# Fitting a minibinder to a SnoaL-like protein

The surface our binder covers is made of a proline-rich loop bearing an arginine, together with a helix and its trailing loop, which carry aromatic side chains. It belongs to a SnoaL-like domain-containing protein from the Terrabacteria group.

Target sequence: MTKTVSDDTPLVGANSPFFSIIKEGLDGLVDGEDYYDLLAEDVVFEYVITVPGYPRRVEGRQGIVDLYSDYGDYVKLHSAGNLRVHRDPETSVVVLEYEVHGTSVRTGRPYDNRFVSVVTIKDRKVTHWRDYLDPIAVFDAQGWPQGGGS

Starting 70-residue minibinder: GVKIDVTSDLEAVYEQMLEIMEEYGVDEDSRESFYDIYLLTGDPELLASIFAFYMKEFHGVDVEYVVRRQ

Here is the predicted structure of the unmutated complex.
């Protein structure tokens, strides 16, 4: 029963497309060697639109580490792109629009999703993260049953 | 078995889902996510299929949906 997934999961590792695009979007505002390292210890995440079975609020960096610990068992990300960055120089909030593209490990189907992330930064760490994602993209990638036809 | 009658009435499909979620103690976060999906989809059969998948995967409950086309 040994899990073969790397501790540096594709989503959050130093070389992941997701970390790369987030680091680009938050360039000059945060410090960290991987995605988790960007987060304040007491960060709050809110998943404003997400999939059923997922929490809609997570408090603390460790909670996020736990939430994504098995991500690579489900999705392998190949790229991220189409970044748009909206910064107000007078506020600590950055809005990121971006896409991720990958493959579902379970089904072999494409996973293509689009995000809006509303990110609050204090003292060079992320303190609040609000995500909007397309839950249908997740279900399509995971191969859940279509209705009574194609 | 647990069944949902799927008609063109999206709200009626959603109300059946609510009853089932209450019966099986689905967590509040997941209920809120289904409300979002209900608002975003215009397809009653798709909504039912997402719900049936969820109930099987997270609660081990087989939910069958029967399409009633008029």
């Amino acid at each position: 029963m040994t899990k073969t997934v790397s501790d540096d999961t594709p989503l959050v590792g130093a070389n992941s497309p997701f970390f790369s695009i987030i680091k680009e979007g938050l360039d000059g505002l945060v410090d960290g060697e991987d995605y988790y390292d960007l987060l304040a210890e007491d960060v709050v995440f809110e998943y404003v639109i997400t999939v059923p079975g997922y929490p809609r609020r997570v408090e603390g960096r460790q909670g996020i580490v736990d939430l994504y610990s098995d991500y690579g068992d489900y999705v392998k990300l190949h790229s991220a792109g189409n970044l748009r960055v909206h910064r107000d120089p007078e506020t600590s909030v950055v809005v990121l629009e971006y896409e991720v593209h990958g493959t579902s490990v379970r089904t072999g189907r494409p996973y293509d999703n689009r995000f809006v992330s509303v990110v609050t930064i204090k003292d060079r760490k992320v303190t609040h993260w609000r995500d909007y994602l397309d839950p249908i993209a997740v279900f399509d990638a995971q191969g859940w049953p279509q209705g009574g036809g194609s | 078995g647990v069944k949902i009658d799927v008609t063109s009435d999206l709200e009626a499909v959603y109300e059946q889902m609510l009853e089932i979620m209450e019966e099986y103690g689905v967590d509040e976060d997941s209920r809120e996510s289904f409300y979002d999906i209900y608002l975003l989809t215009g397809d009653p059969e798709l909504l039912a299929s997402i719900f049936a998948f969820y109930m099987k995967e997270f609660h081990g409950v087989d939910v069958e949906y029967v399409v009633r086309r008029q």

Binder helix 2 lies along the target loop holding P52 and R56, while helix 3 meets target P52, F139 and W144. Each mutant is made from, and compared with, the parent sequence, meaning the best design so far. None of these binders has been made or assayed; structures and outcomes alike are computed.

## E45S

Q: Is predicted binding lost with E45S?

A: No, it's preserved. Binder E45, in helix 3, only grazes target G147, and serine similarly brushes target G149, so there seems little to lose. The parent sequence stays.

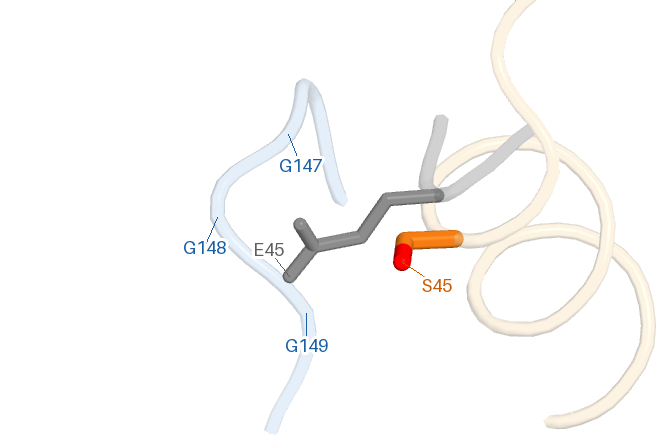
Binder E45S, old side chain gray and new orange, with target G147, G148 and G149 in blue. These views use one predicted model apiece and draw its polar contacts as dashes; the discussion ignores those that don't recur across predictions.

## F34A/E45R

Q: Assume F34A/E45R is introduced. Is binding predicted to drop?

A: Yes, sharply, and the mutant cannot be placed reliably on the target. Binder F34, in helix 2, normally rests against target P52. Removing its ring may leave a gap, but the arginine could also contribute.

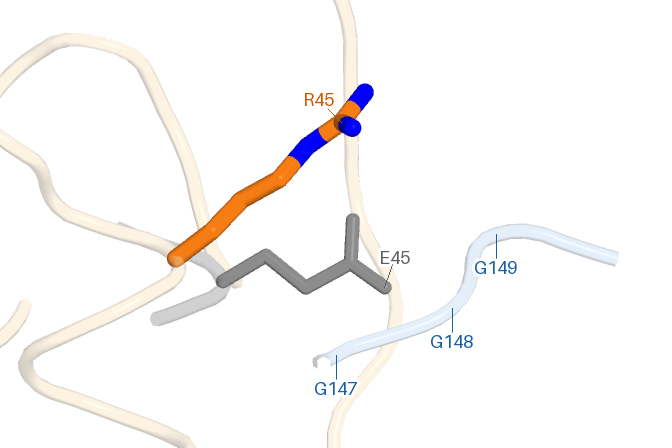
Binder E45R with target G147, G148 and G149.

## Y54K

Q: Does Y54K weaken predicted binding?

A: Yes, greatly. Binder Y54, in helix 3, lies against target P52, whereas the lysine mutant has no dependable bound arrangement. Aromatic rings pair well with proline, and a flexible, charged chain is probably a poor substitute.

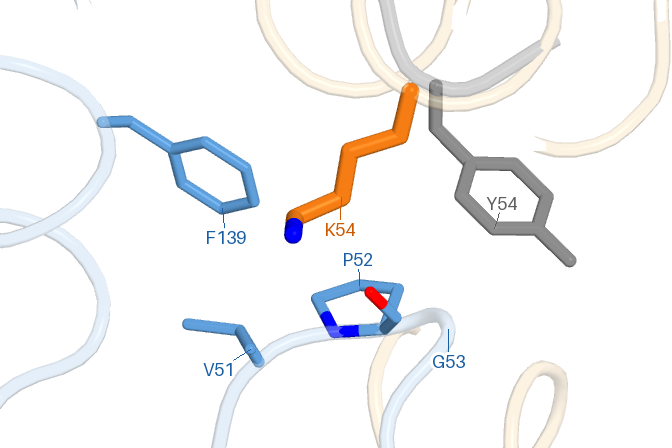
Binder Y54K, laid onto the parent's pose, with target V51, P52, G53 and F139.

## S33A/S49V

Q: So if I introduce S33A/S49V, does predicted binding go down?

A: Yes, it drops. In binder helix 2, A33 still touches target P52 but loses serine's hydrogen bond to target R56. In helix 3, V49 meets target W144, where serine only skims the nearby loop. The lost bond may be the cost, though this pair cannot separate the replacements.

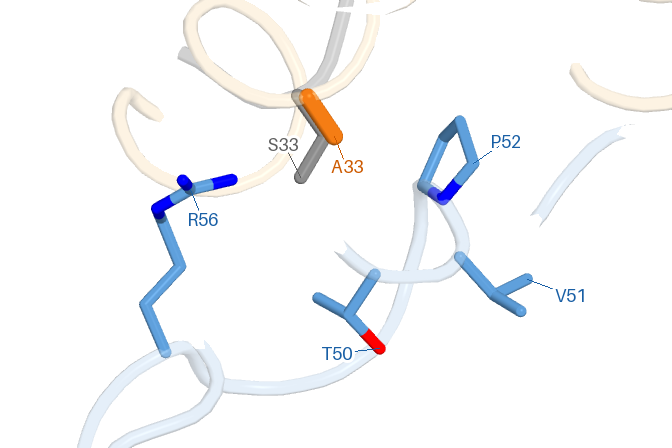
Binder S33A with target T50, V51, P52 and R56.

## S33R/F34H

Q: Which better describes S33R/F34H: a stronger predicted binder than the parent sequence, or a weaker one?

A: A far weaker one, whose position on the target is uncertain. Both original residues touch target P52. Arginine may crowd that spot and repel target R56, while histidine offers a more polar ring. Either could be responsible.

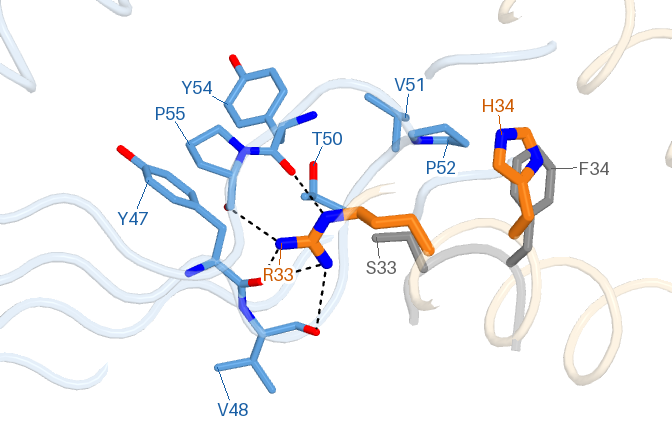
Binder S33R/F34H with target residues including V51, P52 and P55.

## D29W

Q: Would D29W be a gain or a loss for predicted binding?

A: A large loss. Binder D29, in helix 2, nestles against target P55 and R56 and hydrogen-bonds to the R56 backbone. With tryptophan, no convincing complex emerges, perhaps because the bulky ring neither fits nor preserves that bond.

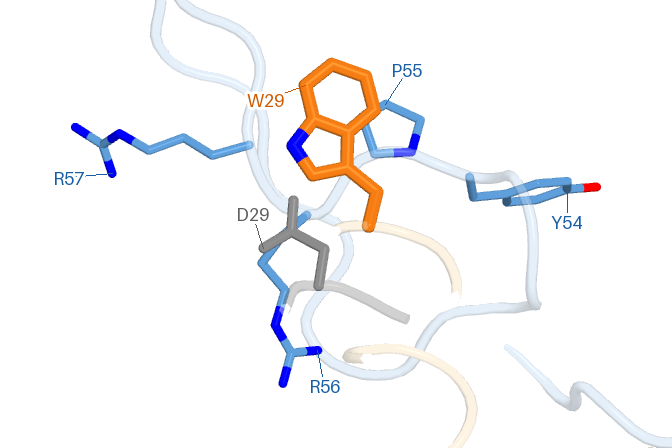
Binder D29W with target Y54, P55, R56 and R57.

## E45H

Q: Is binding expected to be lost with E45H?

A: No, it's preserved. Where glutamate hardly reaches the target, histidine lies against target G148 and G149 and hydrogen-bonds to the G149 backbone. This glycine-rich tail may be too mobile to reward contact. The parent sequence keeps E45.

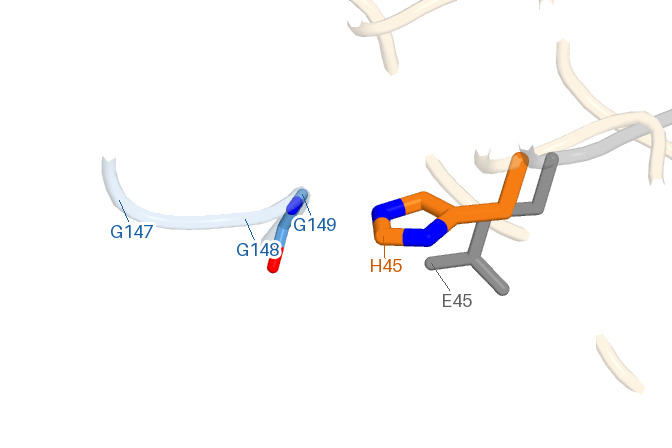
Binder E45H with target G147, G148 and G149.

## S33A

Q: Assume S33A is introduced alone. Is binding predicted to drop?

A: Yes, it is. Contact with target P52 survives, but the hydrogen bond to target R56 again disappears. Binder E45 and S49 settle against target G148 and P145, respectively, without making up the difference. With the replacement isolated, we can infer that the serine hydroxyl matters.

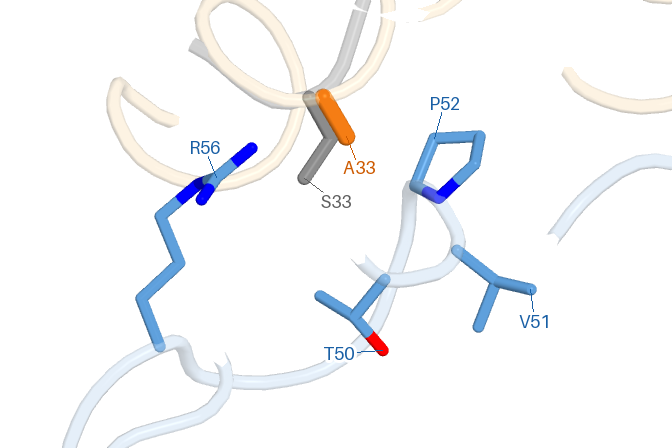
Binder S33A with target T50, V51, P52 and R56.

## D36T

Q: Does D36T weaken modelled binding?

A: Yes, it does. Binder D36, in helix 2, forms a salt bridge with target R56, and threonine touches target I49 instead. A little nonpolar contact apparently cannot repay the lost charge pairing.

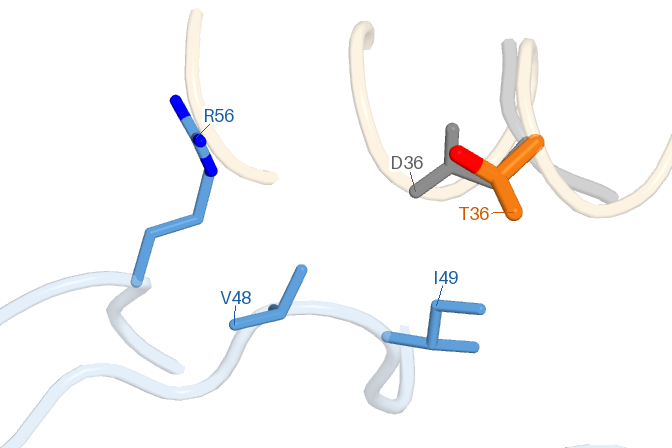
Binder D36T with target V48, I49 and R56.

## F34V

Q: So if I introduce F34V, does computed binding go down?

A: Yes, it drops. Valine still meets target P52, and binder I37 gains target P135, so the contacts alone don't explain the decline. Valine may cover the proline less fully, and its branching near the backbone suits helices poorly.

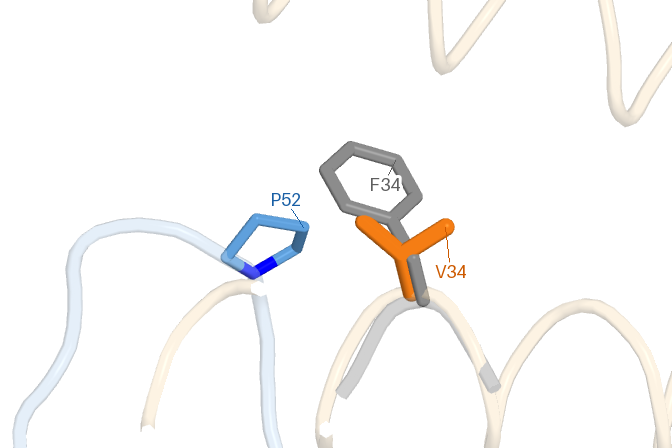
Binder F34V with target P52.

## S49A/F58Y

Q: Is S49A/F58Y predicted to be a stronger binder than the parent sequence, or a weaker one?

A: Neither; they are about equivalent. In binder helix 3, A49 sits more closely on target P145, and Y58 adds target W144 to phenylalanine's contact with target G53. Binder L46 also reaches target P145 and G147. The added contact brings no evident benefit, and neither replacement is kept.

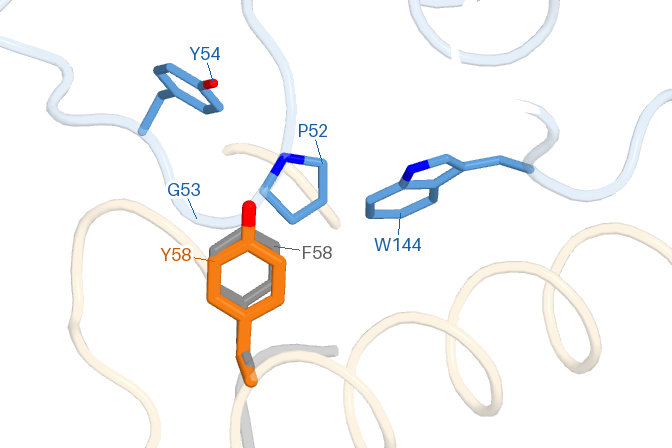
Binder F58Y with target P52, G53, Y54 and W144.

## D29V

Q: Would D29V be a predicted gain or loss for binding?

A: A loss. Valine gives up the hydrogen bond to the target R56 backbone and only brushes that loop. Binder E32, F53 and F58 also lose packing against target R56, P145 and G53, respectively. Since valine and tryptophan both fare worse, aspartate's polar bond probably matters, beyond its size.

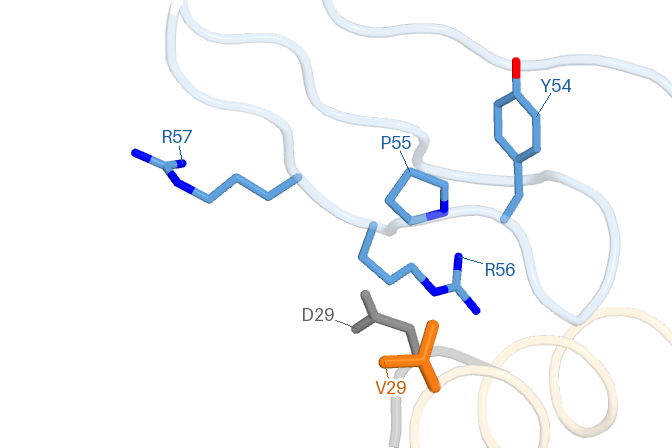
Binder D29V with target Y54, P55, R56 and R57.

## D36E/E45K

Q: Is predicted binding lost with D36E/E45K?

A: No, it's preserved. Binder E36 maintains the salt bridge to target R56, K45 makes no lasting contact, and some packing shifts elsewhere. Set beside D36T, this suggests that charge matters more than length at position 36. The parent sequence is still the starting design.

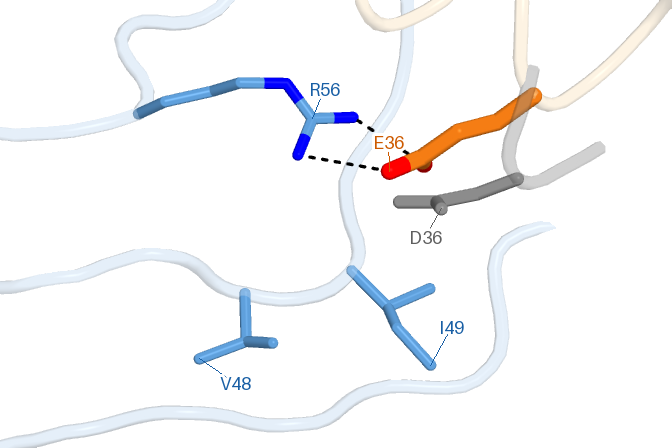
Binder D36E with target V48, I49 and R56.

## F34L

Q: Assume F34L is introduced. Is binding predicted to drop?

A: No, it's predicted to stay level. Leucine keeps the contact with target P52, and binder I37 gains target P135, just as with valine. Leucine's greater reach or better fit to a helix may explain the difference, and a ring seems unnecessary. The parent sequence retains F34.

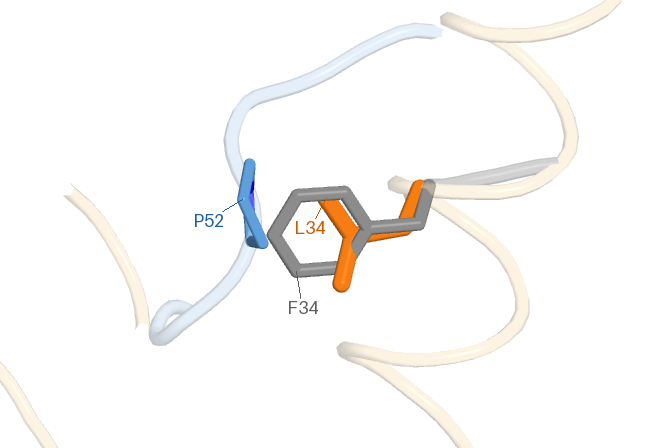
Binder F34L with target P52.

## Y54W

Q: Does Y54W weaken predicted binding?

A: No, it strengthens it. Tryptophan keeps tyrosine's contact with target P52, hydrogen-bonds to that proline's backbone and reaches target F139. The larger ring, with its NH donor, plausibly ties the target's loop and helix together.

Elsewhere, binder D36 gains target I49, binder I37 gains target P135, and binder S49 hydrogen-bonds to target W144, although binder F58 leaves target G53. This mutant becomes the parent sequence.

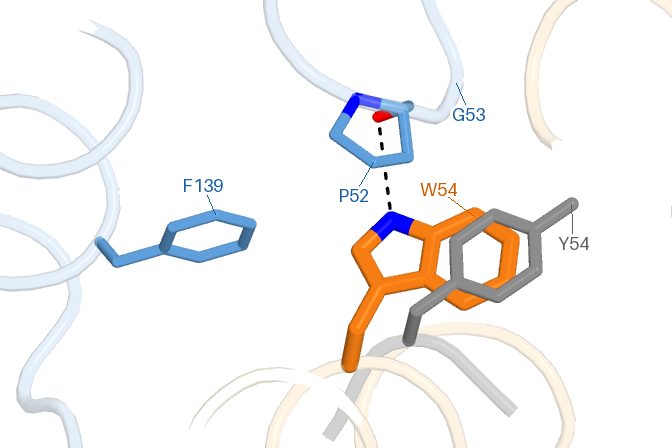
Binder Y54W with target P52, G53 and F139.

## S30T/I50L

Q: So if I now introduce S30T/I50L, does predicted binding go down?

A: No, it goes up. In binder helix 2, T30, like serine, touches target P52 and hydrogen-bonds to the target G53 backbone. In helix 3, L50, like isoleucine, lies against target I136, F139 and W144. Binder F34 newly reaches target F139. A subtly better fit is plausible, but neither replacement can take the credit alone. Both join Y54W in the parent sequence.

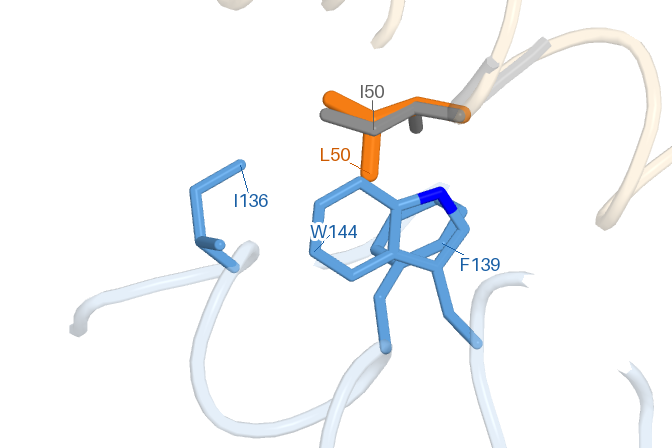
Binder I50L with target I136, F139 and W144.

## L46K

Q: Which better describes L46K: a stronger predicted binder than the parent sequence, or a weaker one?

A: A much weaker one. Leucine and lysine both touch target W144 from binder helix 3, so the contacts don't account for it. Placing a charge beside this nonpolar patch may be costly.

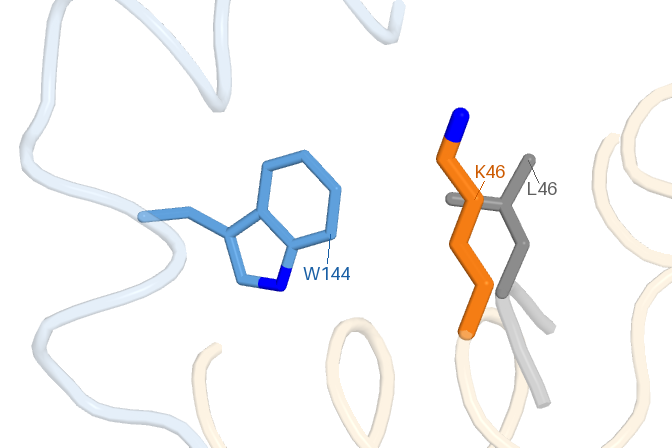
Binder L46K with target W144.

## L50Q/E57D

Q: Would L50Q/E57D be a gain or a loss for modelled binding?

A: A large loss. Binder Q50 keeps target F139 and W144 and hydrogen-bonds to the target P145 backbone, but leaves target I136. Binder F34, D36 and I37 lose target F139, I49 and P135, respectively. In helix 3, binder D57 preserves glutamate's salt bridge to target R106. A polar glutamine in a hydrophobic cluster is the likelier cause, though it is never tried alone.

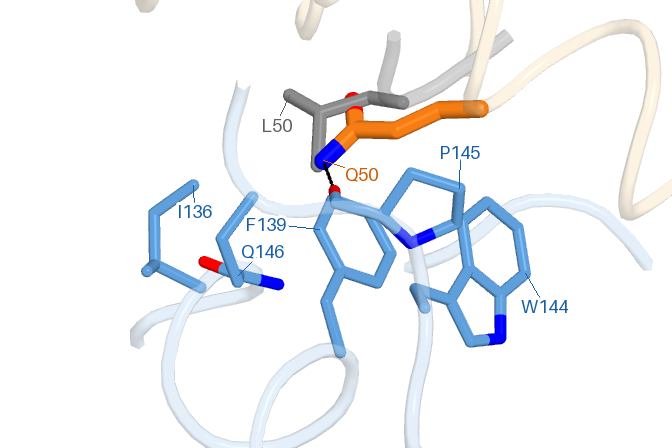
Binder L50Q with target I136, F139, W144, P145 and Q146.

## S30T/I50L/Y54W

The best design overall carries S30T/I50L/Y54W. It is predicted to bind far better than the start, with a confidently modelled interface.

Final sequence: GVKIDVTSDLEAVYEQMLEIMEEYGVDEDTRESFYDIYLLTGDPELLASLFAFWMKEFHGVDVEYVVRRQ

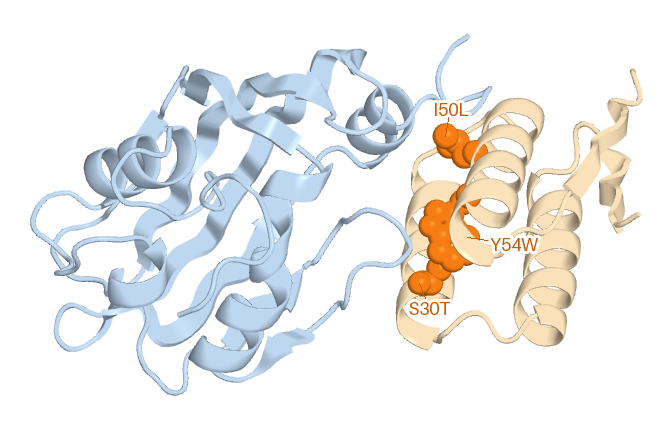
The final complex, target pale blue and binder pale orange, with the S30T/I50L/Y54W side chains as orange spheres.

So what does this target want? The predictions favor a hydrophobic center over target P52, F139 and W144. On the binder, that means tryptophan at 54, leucine at 46, and phenylalanine or leucine at 34. Leucine at 50 is favored together with threonine at 30. Binder I37 and F53 also line this center, though no mutant probes them.

Around target R56, the predictions favor polar partners on the binder: aspartate at 29 for the backbone hydrogen bond, serine at 33 for its hydroxyl, and either acidic residue at 36 for the salt bridge.

They disfavor removing those polar groups, shrinking binder position 34 to valine, placing lysine at 46 or 54, and probably making position 50 polar. Extra contact with the target's glycine-rich tail brings no predicted gain.